Designing a minibinder for a charged surface with exposed strand edges

How can a small protein hold on to a surface crowded with charged side chains, which water already solvates well? This site on 2-C-methyl-D-erythritol 4-phosphate cytidylyltransferase from Chlamydia pneumoniae mixes basic and acidic residues with small hydrophobic patches and strand edges open to backbone hydrogen bonding. All structures and binding effects described here come from computation, and none has been measured.

Target sequence: MIKSSLILLSGGQGTRFGSKIPKQYLPLNGTPLVLHSLKILSSLPQIAEVIVVCDPSYQETFQEYPVSFAIPGERRQDSVFSGLQQVSYPWVIIHDGARPFIYPDEIHDLLETAEKIGATALASPIPYTIKQRNPVRTLDRDNLAIIHTPQCIKTEILREGLALAKEKQLTLVDDIEAAEIIGKPSQLVFNKHPQIKISYPEDLTIAQALL

Starting binder, 94 residues: GDDDGNEVTLTPDGDVIIISVNGEPILEIDYNGADPNSAVEILEDPNGTRYRAVPIRDTMYVWELTDDPNDLEEFAEYIAEVIEEELEEEEEEQ

Folding the sequences together gives this model.
């Protein structure tokens, strides 16, 4: 059984739809959003340690869980780098705190594929019409996928990819991109269950209905 | 009425652009494409090309990622225009 570290990203800031609290800390059914995914992930035998990347003022939120903490960086990749300094396992899962739903069968698939490929991310097909205005054209949604978290990557690959990104002043938009920029393979693992990132106020209503 | 309807504004706030309707923040668009609290979704094509995308209702509005940070500001402006158009269409569909 593969053992993995978890980096849980919970450091987002700024104004949140009239809320004074970052959205990963807003309650969903009485529980902060970030704790919904942490509860499931921390219960999985594949998850051997948890590093929470969050502002120190929110560390008390996690007091019921045996986690360590890292300080957020300016970009998502800098927050991942911060958490990576505490990783002690050869595999790392990275997860966005604003994505409350975790399904153990998808985590099994993610890890099984990562063991073969080195870097994997959950993904979904696109249910939307796609428009691009500048330049105006139509993209073929059948050739596109939405990239989600959790993502899983071999720790040494993530370390090497982030080092190269720093050297070349690249911004990475997800975690498996670190493998791609150093020429290592990555693969998408398509979801089996609905996935939601809480981005709009109405997303909380949708998330409540999925509980 | 479109002139009495909704005021859509953009306010930079660190690494994000906040889009507000009548002074109420409704969306955050990240400058660096990497804020996990951003409304932006990341799409990937079979060649590994990544795109920023914002879903609004049943449509996903897409911008191809480049190394030019000005493209993100243009994307946020595009999204703000879409929001204005969607709000006007709602009023007409009543």
């Amino acid at each position: 059984m593969i053992k993995s570290s978890l980096i849980l990203l919970s450091g987002g800031q700024g104004t949140r739809f009239g809320s004074k609290i970052p959205k990963q800390y807003l309650p969903l059914n009485g529980t902060p959003l970030v704790l919904h995914s942490l509860k499931i992930l921390s219960s999985l035998p594949q998850i051997a340690e948890v590093i929470v990347v969050c502002d120190p003022s929110y560390q008390e939120t996690f007091q019921e869980y045996p986690v360590s903490f890292a300080i957020p960086g300016e970009r998502r990749q800098d927050s991942v780098f911060s958490g990576l300094q505490q990783v002690s396992y050869p595999w790392v899962i990275i997860h966005d705190g604003a994505r409350p739903f975790i399904y153990p069968d998808e985590i099994h698939d993610l890890l099984e594929t990562a063991e073969k490929i080195g870097a994997t991310a959950l993904a979904s097909p696109i249910p939307y019409t796609i428009k691009q205005r500048n330049p105006v054209r139509t993209l073929d949604r059948d050739n596109l996928a939405i990239i989600h978290t959790p993502q899983c990557i071999k720790t040494e690959i993530l370390r090497e990819g982030l080092a190269l990104a720093k050297e070349k002043q690249l911004t990475l938009v997800d975690d498996i991109e670190a493998a791609e920029i150093i020429g290592k393979p990555s693969q998408l693992v398509f979801n089996k269950h609905p996935q939601i990132k809480i981005s709009y106020p109405e997303d909380l209503t949708i998330a409540q209905a999925l509980l | 009425g479109d002139d009495d309807g909704n005021e859509v504004t953009l306010t930079p706030d660190g690494d994000v652009i906040i889009i507000s309707v009548n002074g109420e923040p409704i969306l955050e668009i990240d400058y660096n494409g990497a804020d996990p609290n951003s409304a932006v979704e990341i799409l990937e094509d079979p060649n590994g090309t990544r795109y920023r995308a914002v879903p609004i209702r049943d449509t996903m509005y897409v911008w191809e990622l480049t190394d030019d940070p000005n493209d993100l500001e243009e994307f946020a402006e595009y999204i703000a225009e879409v929001i204005e158009e969607e709000l006007e269409e709602e009023e007409e569909e009543q």

Each mutant is made from, and compared with, the best design so far, called the reference.

What do V54N and E64M, on successive binder strands, do to the starting design?

Result: A large predicted loss, with no reliable bound structure. In the reference, binder Val54 only grazes target Tyr200, while binder Glu64 forms a salt bridge with target Arg137. Methionine cannot replace that charge, a plausible cause, although either change could be responsible.

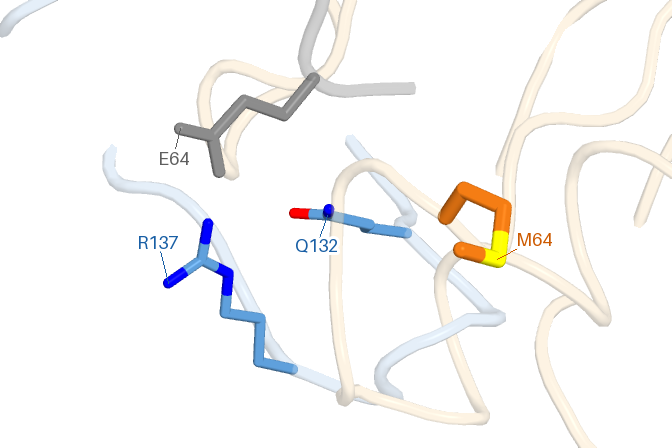
E64M is overlaid on the reference pose, with the old side chain gray, the new one orange, and target Gln132 and Arg137 blue. The close-ups each come from a single predicted structure, whose polar contacts are dashed; some don't hold up in repeat predictions, and the text doesn't count them.

How does the binder fare with two added acids, N37D in a loop and I42E on a strand?

Result: It ranks far worse. Binder Asn37 hydrogen bonds to target Lys23 and Gln24, whereas aspartate bonds to the backbone of target Gly14. Binder Glu42 keeps the backbone pairing with target Ile147 but presses a charge against that residue and target Val173, which probably carries a desolvation cost.

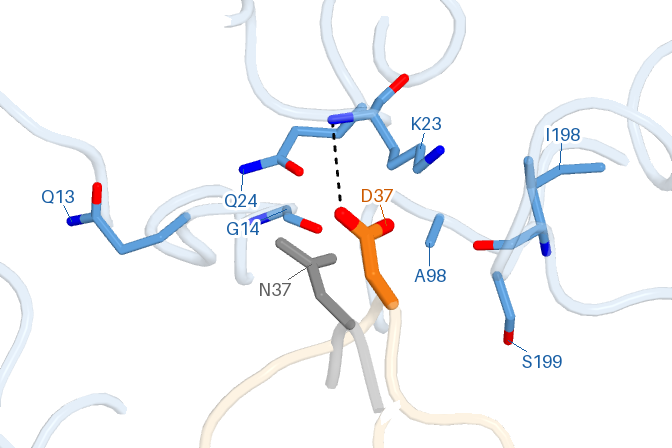
N37D is shown among target residues including Gly14, Lys23 and Gln24.

What follows from the loop changes V40R and D58I?

Result: They are predicted to be severely damaging, and the binder's placement becomes uncertain. Binder Val40 lightly touches target Lys197, so arginine there may be repelled. Binder Asp58 pairs with target Thr129 through its backbone, an arrangement that branched isoleucine might distort.

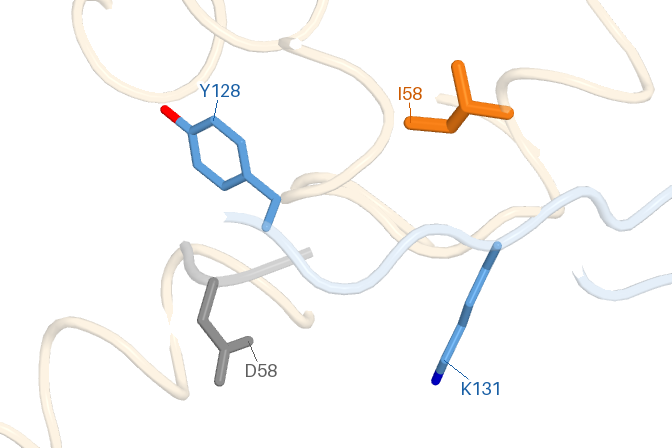
D58I is overlaid on the reference pose near target Tyr128 and Lys131.

What about N32E in a loop with Y78F in the helix?

Result: The pair is predicted to be tolerated, ranking about level, and is not kept. Binder Asn32 rests against target Arg75 and Thr171; glutamate leaves the former and hydrogen bonds to the latter. Binder Phe78 meets target Arg133 as tyrosine does, suggesting that the hydroxyl is dispensable.

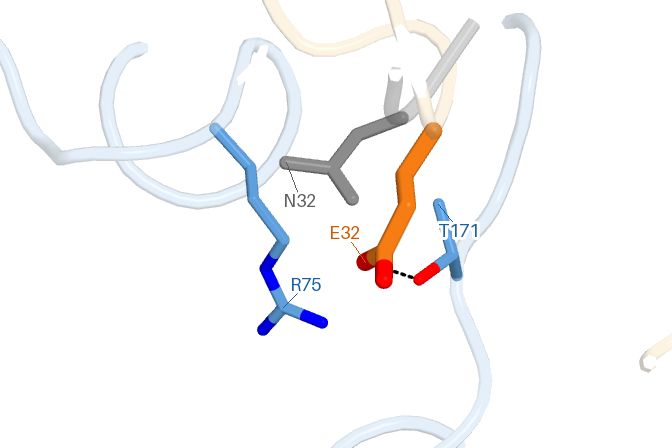
N32E is shown with target Arg75 and Thr171.

How do S38E in a loop and W63Y on a strand compare with the reference?

Result: This mutant is predicted to bind far worse and yields no trustworthy complex. The backbone of binder Ser38 bonds to target Lys197, and binder Trp63 lies against target Asn134. Glutamate might seem suited to a nearby lysine, but the loop may need a small residue, or the smaller ring may fit poorly.

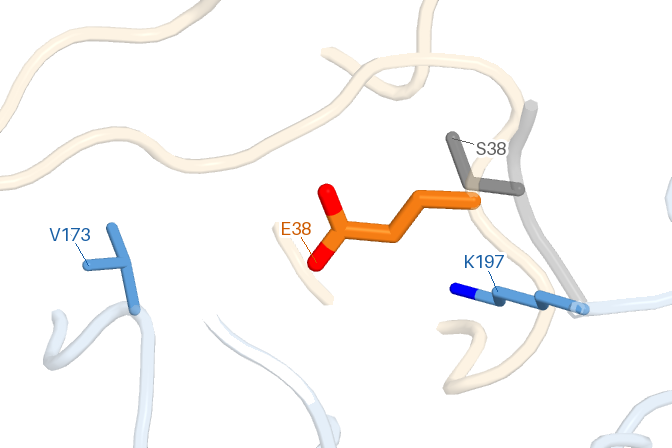
S38E is shown with target Val173 and Lys197.

What happens when two acids turn hydrophobic, through E44V on a strand and E86L in the helix?

Result: A predicted gain, and both changes enter the reference. Binder Glu44 sits close to target Glu180. Valine removes that like-charge encounter, keeps the backbone pairing with target Ala145, and packs against target Ala145 and Ile147. Binder position 86 has no lasting target contact before or after, so relieved repulsion is a likely explanation, though the changes are not tested separately.

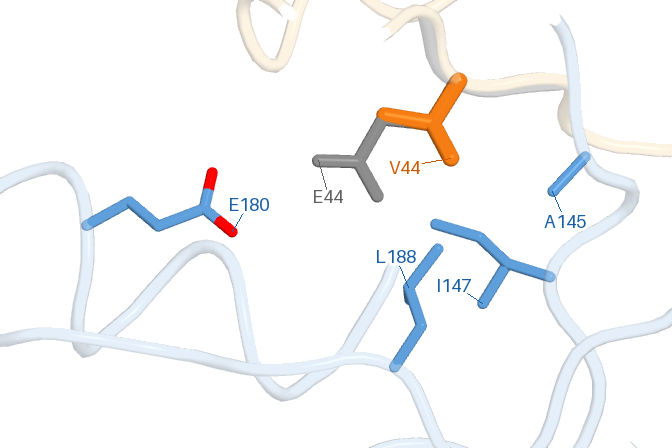
E44V is shown with target Ala145, Ile147, Glu180 and Leu188.

What comes of larger side chains, with P55I and T59Y on strands and Y78W in the helix?

Result: Together they are predicted to be advantageous and are carried forward. Binder Trp78 spans target Lys131, Gln132 and Arg133, where tyrosine reaches only the last. Binder Tyr59 covers target Thr129 as well as Lys131, while binder Ile55 retains proline's contacts with target Tyr128 and Tyr200. Broad rings can lie along the carbon stems of lysine and arginine, which may contribute here.

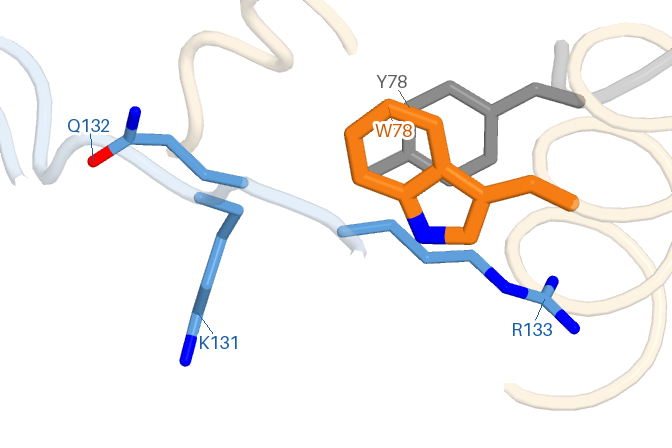
Y78W is shown with target Lys131, Gln132 and Arg133.

Where does a mutant with N37Q in a loop and V62E on a strand rank?

Result: Far worse, with no dependable binding mode. Binder Asn37 hydrogen bonds to target Gly12, Lys23 and Gln24 in the reference, and longer glutamine may not fit that network. Binder Val62 nestles against target Ile130 and Leu139, probably poor surroundings for a carboxylate.

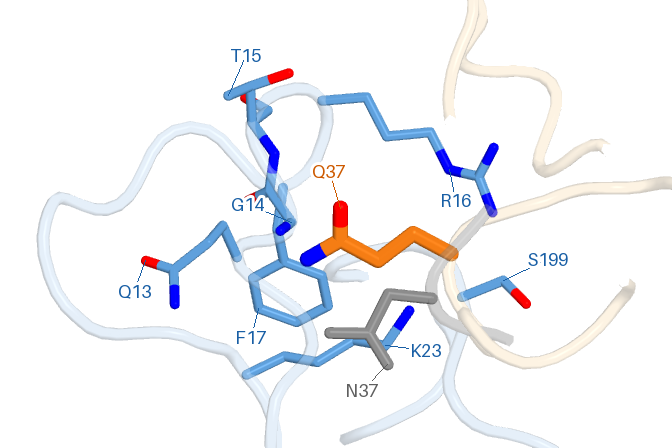
N37Q is shown near target residues including Gly14, Arg16 and Lys23.

What is the effect of Y51F on a strand and E81G in the helix?

Result: The predicted loss is large, and the complex cannot be modelled reliably. Phenylalanine lacks the hydroxyl available to binder Tyr51 for its hydrogen bond with target Arg137. Glycine removes the salt bridge from binder Glu81 to target Arg133 and tends to loosen helices. Any of these effects could matter.

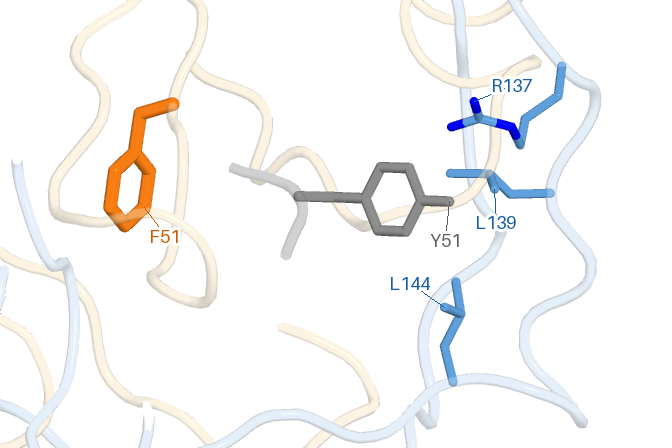
Y51F is overlaid on the reference pose with target Arg137, Leu139 and Leu144.

How does the binder respond to V40T and L65I, both in loops?

Result: It is predicted to bind better and becomes the reference. Binder Thr40 keeps valine's backbone bond to target Lys197, and binder Ile65 reaches target Val173, where leucine has no consistent contact. Binder Tyr31 also settles against target Thr171 and Val173, and binder Asn32 bonds to the backbone of target Leu172. Fuller coverage of this target loop may outweigh the contacts that binder Asn37 gives up.

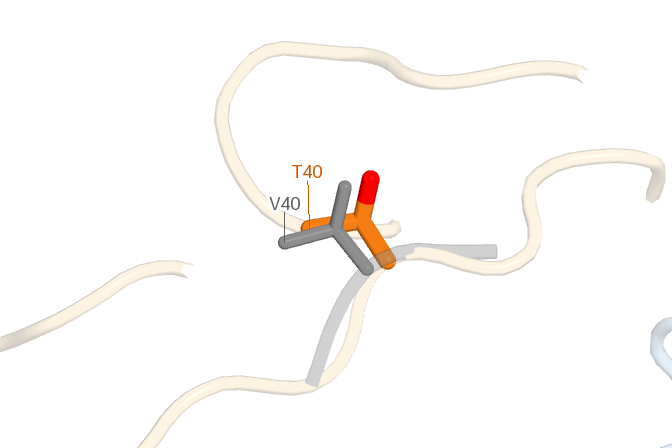
V40T is shown, with no target residue near enough to draw.

What do A34L in a loop and R50K on a strand bring?

Result: A predicted loss. Binder Leu34 keeps alanine's contact with target Arg76 and also meets target Asp174. Binder Lys50 preserves arginine's salt bridges to target Asp174 and Glu180 but no longer touches target Glu177. Arginine's broader head may suit this acidic cluster better, or leucine may shield an acid from water.

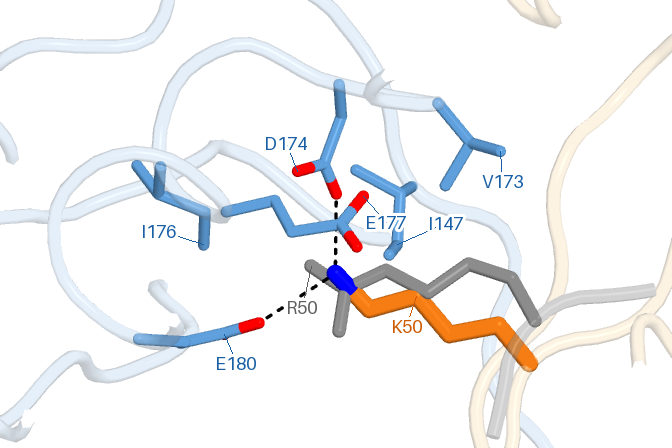
R50K is shown with target residues including Val173, Asp174, Glu177 and Glu180.

What if Y51R on a strand is combined with I65T in a loop?

Result: The combination is predicted to be damaging. Binder Arg51 replaces tyrosine's hydrogen bond to target Arg137 with a nearby like charge and loses contact with target Leu144. Binder Thr65 lets go of target Val173, and the recently gained contacts of binder Tyr31 and Asn32 disappear. Both repulsion and lost packing may contribute.

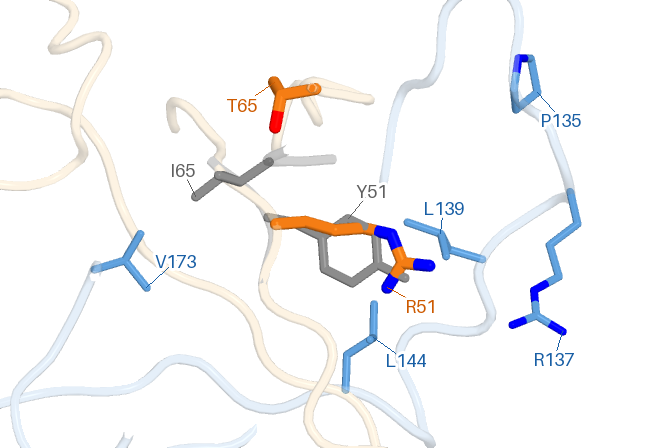
Y51R and I65T are shown with target residues including Arg137, Leu139, Leu144 and Val173.

How do D15E in a loop and E41N on a strand affect the design?

Result: They are predicted to be about neutral, and the reference stands. Binder Glu41 forms a salt bridge with target Arg99, whereas asparagine merely brushes target Ile146. Binder Glu15 brings its charge close to target Glu74, which aspartate hardly reaches. Both shifts look unfavorable, so the contacts do not explain the outcome.

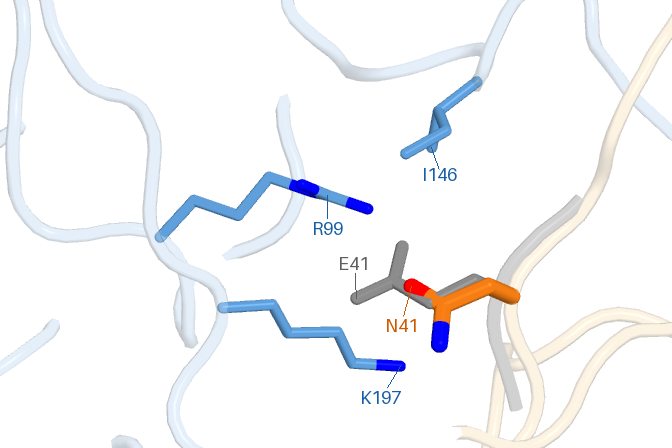
E41N is shown with target Arg99, Ile146 and Lys197.

What happens with new aromatic rings, V16W on a strand and R57Y in a loop?

Result: The mutant ranks worse. Binder Trp16 gains only a glancing contact with target Arg16, and binder position 57 skims target Tyr128 either way. Binder Tyr31 and Asn32 again lose contacts around target Leu172, suggesting an indirect effect.

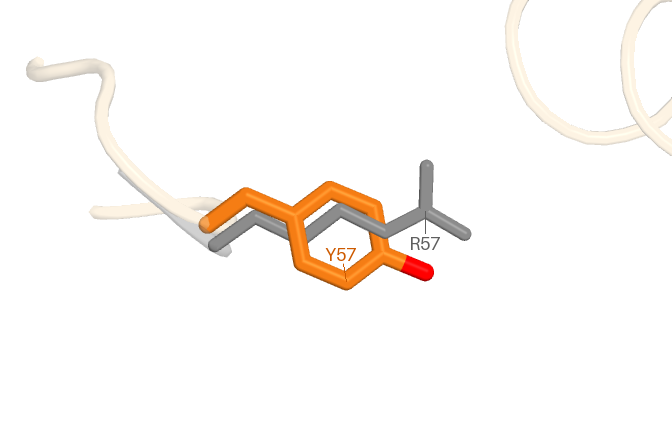
R57Y is shown, with no target residue within drawing range.

How do L27W on a strand and S38I in a loop fare?

Result: This mutant is predicted to bind worse, and it sits differently on the target. Binder Leu27 packs against target Tyr200, a contact that tryptophan loses. Binder Ile38 now meets that ring but lacks serine's backbone bonds to target Lys197 and Ser199. Added bulk at either position may force the shift.

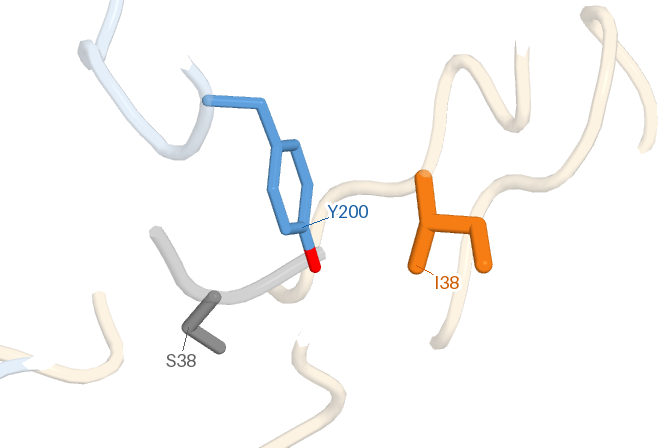
S38I is shown near target Tyr200, with the old binder overlaid on the new pose.

The best design overall carries V40T, E44V, P55I, T59Y, L65I, Y78W and E86L. It is predicted to bind far better than the start, and its interface is modelled with confidence.

Final sequence: GDDDGNEVTLTPDGDVIIISVNGEPILEIDYNGADPNSATEILVDPNGTRYRAVIIRDYMYVWEITDDPNDLEEFAEWIAEVIEELLEEEEEEQ

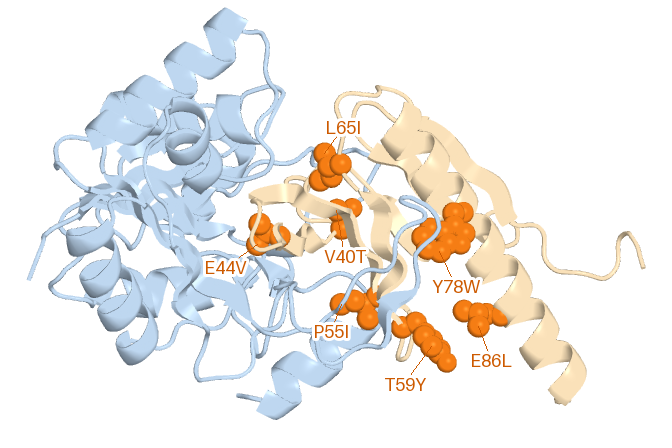
The final complex shows the target in pale blue and the binder in pale orange, with changed side chains as orange spheres.

The predictions favor a binder that pairs backbone to backbone with two stretches of the target: binder positions 42 and 44 with target Ile147 and Ala145, and binder positions 58, 60 and 62 with target Thr129 and Lys131. They favor hydrophobic side chains at binder positions 42, 44 and 62, broad aromatics at 59 and 78, and isoleucine at 65, which joins binder Tyr31 on target Val173. Since changes always come in groups, these preferences are inferences.

The favored designs also keep binder Arg50 against the acidic cluster, binder Tyr51 and Glu64 against target Arg137, and binder Glu81 against target Arg133, along with compact, polar Asn37 and Ser38 in the binder's loop. The salt bridge to target Arg99 appears optional. The predictions argue against acids on the hydrophobic patches, like charges facing target Glu180 or Arg137, extra bulk at binder position 38, and changes that pull the binder away from the target loop running from Thr171 to Val173.